Shaping a nanobody against a DUF6634 family protein

The target is a DUF6634 family protein from Rhodobacterales, possibly a single domain of it. The site examined here combines strands, the loops around them and a helical stretch toward the C-terminus.

Target sequence: MTSRSFELGISGPTSDDLKNAPTISPWIAIRDPEYGGAILVGMQTGHPTLRGPLISTSRLCGIDASRTWARTVSRWYRLNDPATADNLTERLGRKAAGLRARALEFSELQALIAEDLVREGLKDV

Starting nanobody (VHH): EVQLVESGGGLVQAGGSLRLSCAASGSLLSNAYLRWYRQAPGKQRELVASIDGDDPRKYVDSVKGRFTISRDNAENTLYLQMNSLKPEDTAVYYCWDPLFIIGGGDYWGQGTQVTVSS

Predicted starting complex, target first:
Amino acid sequence: MTSRSFELGISGPTSDDLKNAPTISPWIAIRDPEYGGAILVGMQTGHPTLRGPLISTSRLCGIDASRTWARTVSRWYRLNDPATADNLTERLGRKAAGLRARALEFSELQALIAEDLVREGLKDV
Amino acid sequence: EVQLVESGGGLVQAGGSLRLSCAASGSLLSNAYLRWYRQAPGKQRELVASIDGDDPRKYVDSVKGRFTISRDNAENTLYLQMNSLKPEDTAVYYCWDPLFIIGGGDYWGQGTQVTVSS
């Protein structure tokens, strides 16, 4: 985890950052089952190297209060259409019993990111 | 049910090389944030390397410069190239895709054994 990505999540993107960013729609946030932070799962468009629509991201470092963008360890994403675990499972065409167990409400997601900011020494802002 | 299948392990002398492969039976690997883990006897499973799309993101310090994670999107296969192997690299190696756990619960594949002799 780099402090730079968390700093970027605090300051947020420029218009140019979002112009070139891939979009995830629909999306859901879940707990990473191995590390305790959060990731996004959903359907992407515009990713520079990935071919298919399905995505699971690296760890979330910041998310817009109005849920229009996210910053992960690696990049910016634009966000549309949040989903529930059930809605995403239906769209994926896979059984996803683990999505319901790991899905984060938005306030929980924000709290997890805040905890990570404390660990990164960026809390108190 | 979908299974992650690791292959390419074996017995190799110190200083040697192996290339591990990971594929999903009956499905595609997720398009982002895949990982390799390893577990030595009596130890906890540890992250070895991670990749986001085609961009390697993390290596555990003990393997930096020696291991390379990569992905072949045409073959939908995740790789771990292991060079300059040391006896402390001996472990069962697992690939991991968060979407397979989401879709099937807490499932690890059988892994592939890597044994490095002195």
């Amino acid at each position: 985890m780099t402090s730079r990505s968390f700093e970027l999540g605090i300051s947020g993107p420029t218009s140019d950052d979002l112009k070139n960013a891939p979009t995830i729609s629909p999306w859901i946030a879940i707990r990473d089952p191995e590390y305790g932070g959060a990731i996004l799962v959903g359907m992407q468009t515009g990713h520079p190297t990935l071919r298919g629509p399905l995505i699971s991201t690296s760890r979330l470092c910041g998310i817009d209060a109005s849920r229009t963008w996210a910053r992960t360890v690696s990049r910016w994403y634009r966000l549309n259409d949040p989903a529930t675990a059930d809605n995403l499972t239906e769209r994926l065409g896979r059984k996803a019993a683990g999505l319901r167990a790991r899905a984060l409400e938005f306030s929980e997601l924000q709290a997890l990111i805040a905890e990570d900011l404390v660990r990164e020494g960026l809390k108190d802002v | 049910e979908v299974q992650l299948v690791e292959s390419g392990g074996g017995l190799v002398q110190a200083g040697g090389s192996l290339r591990l492969s990971c594929a999903a039976s009956g499905s595609l690997l997720s398009n982002a944030y895949l990982r390799w883990y390893r577990q030595a006897p009596g130890k906890q499973r540890e992250l070895v390397a991670s990749i986001d799309g085609d961009d390697p993101r993390k290596y555990v310090d003990s393997v930096k410069g020696r291991f390379t994670i990569s992905r072949d999107n045409a073959e939908n296969t995740l790789y771990l190239q292991m060079n300059s192997l040391k006896p402390e690299d001996t472990a069962v190696y697992y690939c991991w895709d968060p979407l397979f756990i989401i879709g099937g619960g807490d499932y690890w594949g059988q892994g592939t054994q890597v044994t490095v002799s002195s």

Residues are numbered sequentially along each chain, not by an antibody scheme, and mutations are always in the binder. All structures and outcomes here are computed, and no affinity has been measured. Each variant is built on and compared with the reference, the best design so far.

The first variant, I101W/G103L, changes CDR3 of the starting design, which has no reliable pose and so no contacts to cite. The modelled interface improves, and this becomes the reference. W101 rests against target P33 and R102, and L103 against target K95. Larger nonpolar side chains probably help by covering the proline ring and the aliphatic stems of the basic residues, though the two contributions cannot be separated.

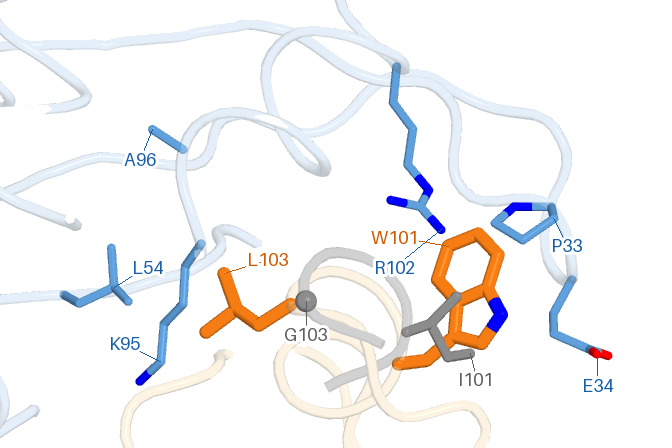
I101W/G103L near target P33, K95 and R102, with old side chains in gray, new ones in orange and target residues in blue. Each close-up shows one of several predicted models, with close polar atoms joined by dashes; the description keeps to bonds found in a majority of the models.

P98H/I102H also alters CDR3, where P98 grazes target D32 and S56, and I102 packs against target I30 and L99. The modelled interface deteriorates, and no dependable pose remains. A polar ring may be a poor match for the hydrophobic surface under binder position 102, but either histidine could be responsible.

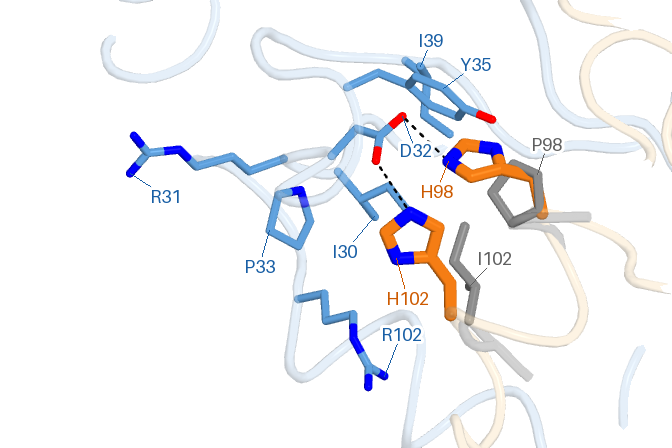
P98H/I102H beside target I30, D32, I39 and R102.

In A32Q/D55Q, the CDR1 alanine has a backbone hydrogen bond with target S56 and touches target T57, while D55 in CDR2 has no lasting contact. The modelled interaction gets weaker and the pose becomes uncertain. Glutamine may be too large where the two backbones meet.

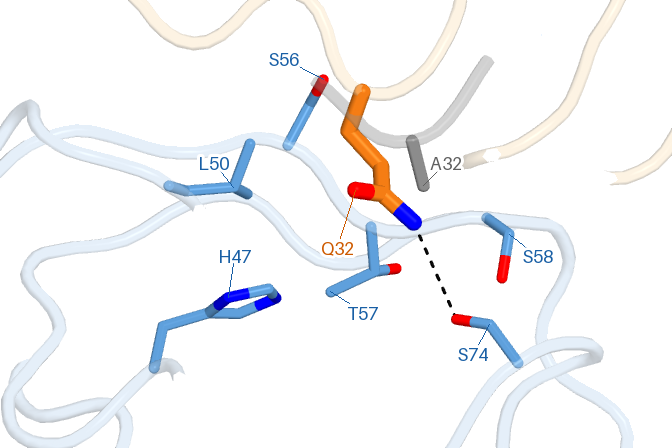
A32Q near target S56, T57 and S58.

L99Y/I102M replaces two CDR3 residues: L99 lies on target L54 and I55, and I102 on target I30 and L99. With the binder no longer placed reliably, the modelled interface deteriorates. These aliphatic patches may not accommodate a broad tyrosine ring or a longer methionine.

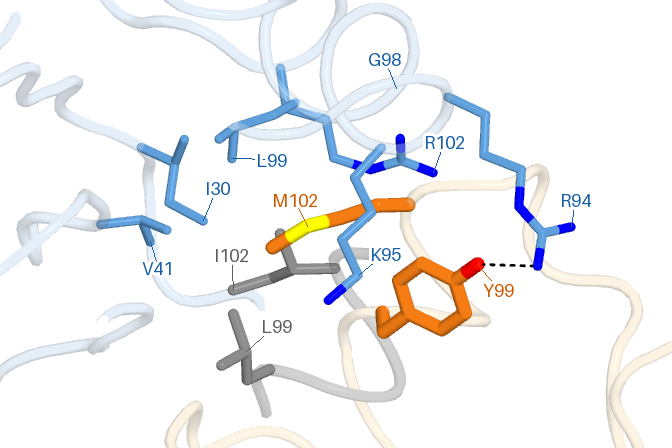
L99Y/I102M among target I30, V41, K95 and L99.

S27G/Y33N changes CDR1, where S27 has no stable partner and Y33 leans on target Y35. The modelled interface holds level, so the reference stays. N33 still touches target Y35, and binder S30 and N31 gain hydrogen bonds to target S56, with N31 also reaching target Y77. These may compensate for the lost ring.

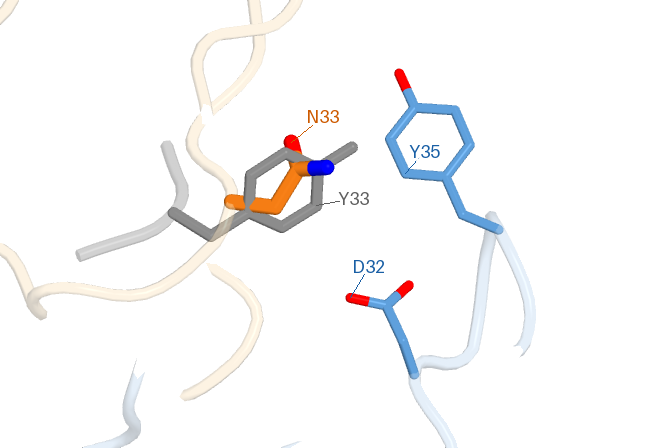
Y33N beside target D32 and Y35.

S30G/Y33N pairs the same mutation with a change at S30, which skims the target between L50 and S56. The modelled interaction is about as strong as before. G30 only brushes target L50, while N33 now packs on target T57 and hydrogen-bonds to its backbone. Asparagine seems able to trade aromatic packing for a polar contact, without net gain.

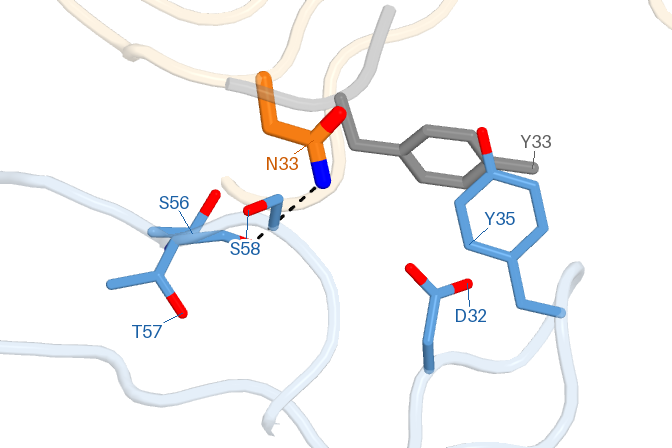
Y33N with target Y35, S56, T57 and S58.

S30I/N31Q changes that lightly engaged serine and its neighbor N31, which hydrogen-bonds to target S56. Little changes in the modelled interface. Both new residues merely graze the target, and a hydrogen bond appears between binder K58 and target T2, perhaps offsetting the one lost.

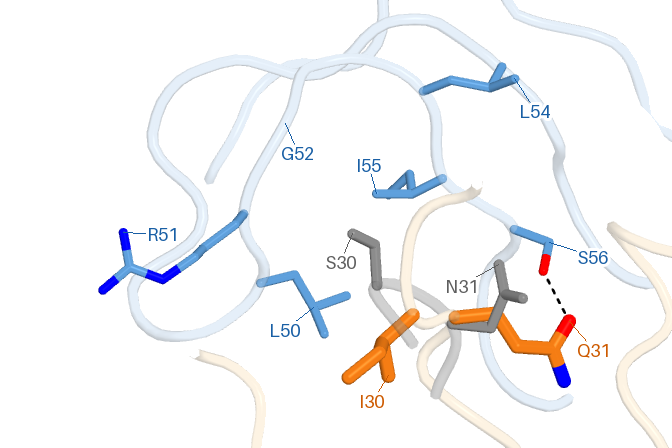
S30I/N31Q along target L50, R51, I55 and S56.

R35D reverses the charge of a CDR1 residue that forms a salt bridge with target D32. The modelled interaction gets far weaker, leaving no credible pose. This lone mutation points clearly to R35, probably because aspartate both breaks the bridge and brings negative charge toward target D32 and E34.

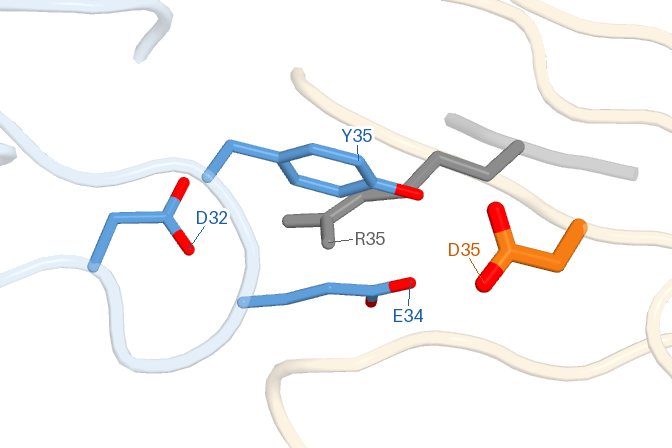
R35D facing target D32, E34 and Y35.

S27L/D54E changes a CDR1 and a CDR2 residue, neither in steady contact. The modelled interface is essentially unchanged in quality, although the pose shifts. L27 reaches target L54 and E54 stays free. Elsewhere, binder S30 hydrogen-bonds to target S56, binder L99 meets target V41, and binder D106 forms a salt bridge with target R102. The contacts do not explain why this brings no benefit.

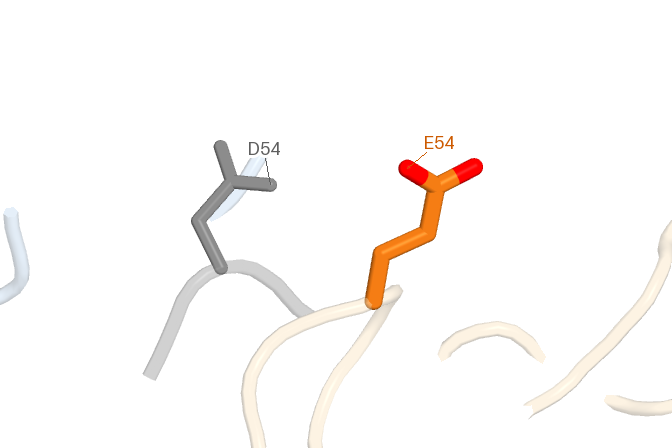
D54E, with the old binder laid onto the new pose and no target residue near enough to draw.

In Y33K/D52E, Y33 starts against target Y35, and D52 in CDR2 against target S58. The modelled interface deteriorates and the pose is no longer trustworthy. Longer charged side chains may fit poorly here, though the pair does not reveal which matters.

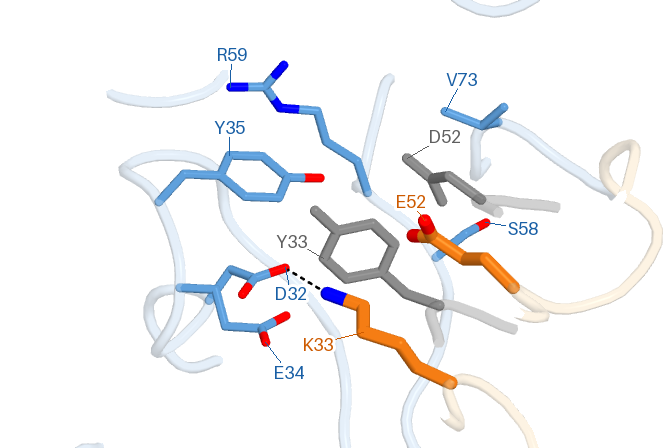
Y33K/D52E near target D32, Y35, S58 and R59.

D55S/P56A alters CDR2, where D55 has no regular partner and P56 touches target M1. The modelled interaction stays about the same. Neither new residue holds a contact, and binder A32 picks up target I55. The contact with the target's N-terminus appears dispensable.

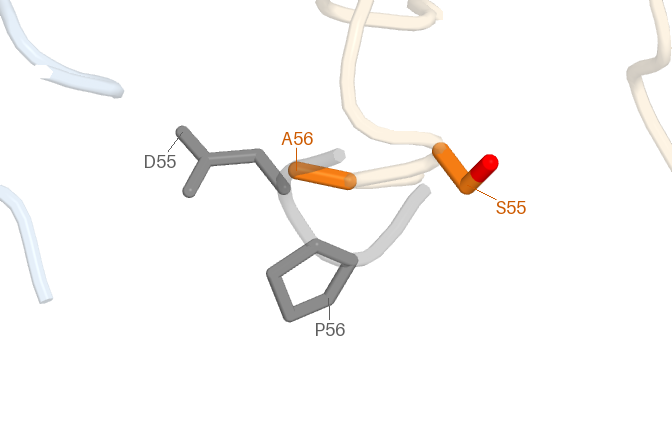
D55S/P56A, with the old binder superposed on the new pose and no target residue within drawing range.

L34P changes a CDR1 residue that makes no persistent contact with the target. The modelled interface improves greatly, making this the new reference. P34 also stays off the target, but binder L29 now packs on target L54, while binder S30 packs on target L50 and gains a backbone hydrogen bond with target S56. Proline restricts backbone rotation, so it may hold CDR1 in a shape suited to the site.

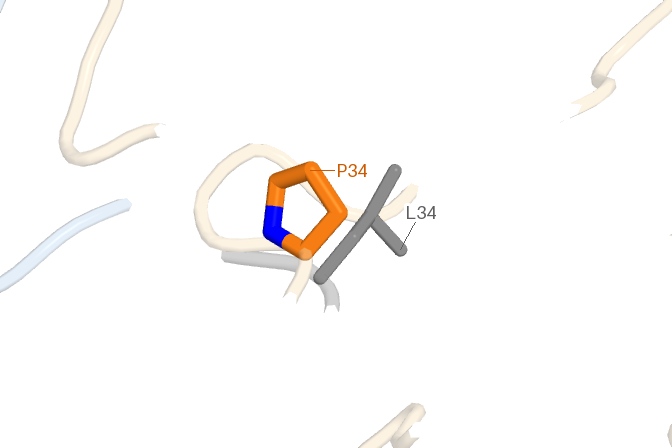
L34P, with no target residue close enough to show.

Y33L/D55G acts on a tyrosine that now packs against target Y35, S58 and R59, and an aspartate that grazes target M1. The modelled interaction gets weaker. L33 makes only glancing contacts, and G55 brushes target S74. Binder L29 leaves target L54, and binder S30 loses its backbone hydrogen bonds with target L54 and S56. Leucine, offering neither a ring nor a polar group, may fail to keep CDR1 seated, although G55 could contribute.

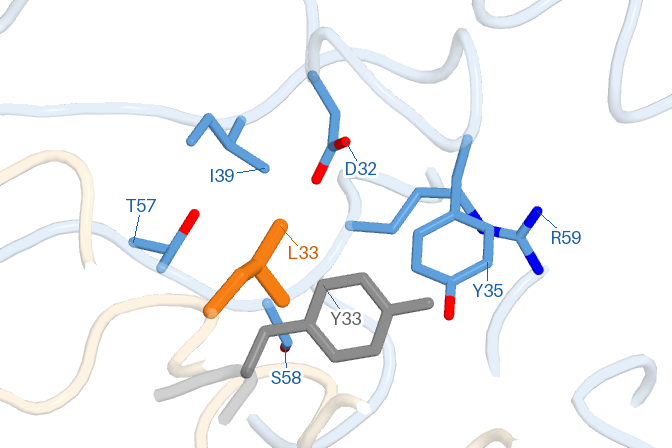
Y33L amid target Y35, I39, T57, S58 and R59.

Y33H/K58R changes the same tyrosine along with K58, which hydrogen-bonds to target T2 and sits near the like-charged target R59. The modelled interface deteriorates. R58 keeps the hydrogen bond, and H33 packs on target T57 and S58 and bonds to the backbone of target S56. However, binder L29 and S30 lose their hold on target L54 and L50, suggesting that a local gain does not repay disturbing the rest of CDR1.

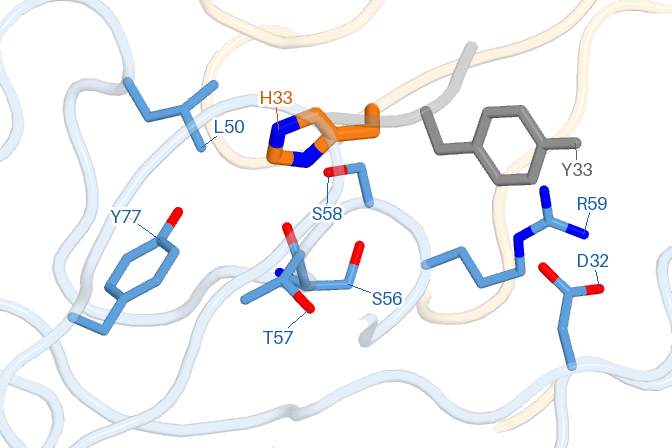
Y33H near target S56, T57, S58 and R59.

P98L/I102A returns to CDR3, where P98 now rests on target I39 and I102 on target I30 and L99. The modelled interaction gets much stronger, and this variant becomes the reference. L98 stays on target I39, while the backbone of A102 hydrogen-bonds to target L99 and R102. The pose shifts: binder L29 and S30 give up contacts with target L54 and L50, and binder N31 bonds to the backbone of target R51, G52 and L54. Unlike histidine or methionine, alanine may let the CDR3 backbone draw close to the target, while replacing proline may free the loop to adjust. Neither mutation is tested alone.

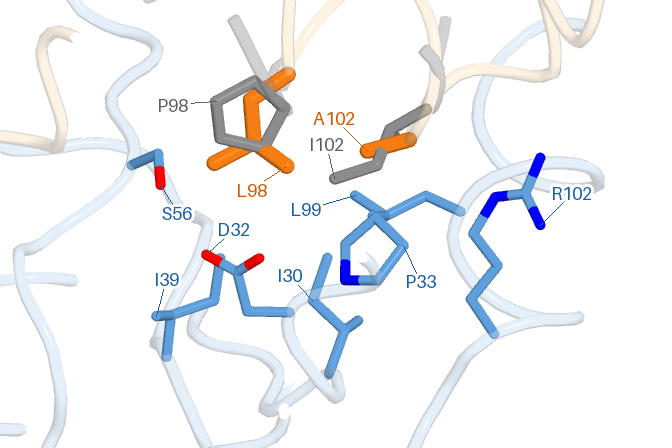
P98L/I102A beside target I30, I39, L99 and R102.

The best design overall carries L34P/P98L/I101W/I102A/G103L. Its modelled interface is far better than that of the start and is predicted with confidence.

Its sequence is: EVQLVESGGGLVQAGGSLRLSCAASGSLLSNAYPRWYRQAPGKQRELVASIDGDDPRKYVDSVKGRFTISRDNAENTLYLQMNSLKPEDTAVYYCWDLLFWALGGDYWGQGTQVTVSS

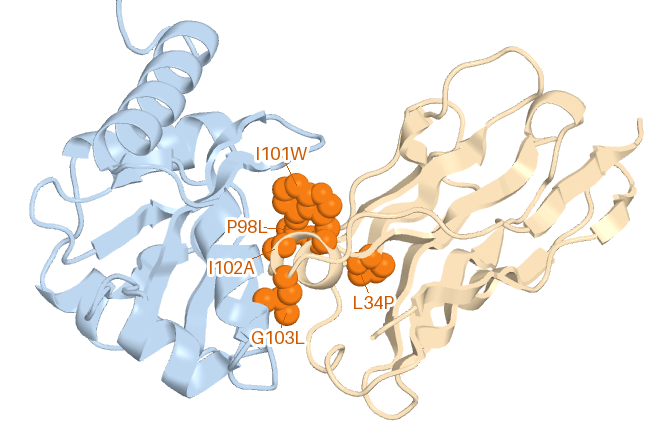
The whole final complex, with the target in pale blue, the binder in pale orange and side chains that differ from the start as orange spheres.

For this target, the predictions favor a largely nonpolar CDR3: leucine at 98 on target I39, leucine at 99 on target V41, L54 and I55, tryptophan at 101 on target P33 and R102, and leucine at 103 on target K95 and L99. Alanine at 102, paired with L98, suits backbone hydrogen bonding to the target helix.

In CDR1, they favor arginine at 35 opposite target D32, proline at 34, apparently for loop shape, and asparagine at 31 against the target backbone. Tyrosine is the safest choice at 33, although asparagine is tolerated before L34P. In the best model, framework Y37 and CDR2 S50 also hydrogen-bond to target E34 and Y35, respectively, and binder D54 forms a salt bridge with target R75.

The clearest thing to avoid is an acidic residue at binder position 35. On the evidence of paired mutations only, the predictions also disfavor glutamine at 32, lysine, leucine or histidine at 33, histidine at 98, tyrosine at 99, and histidine or methionine at 102.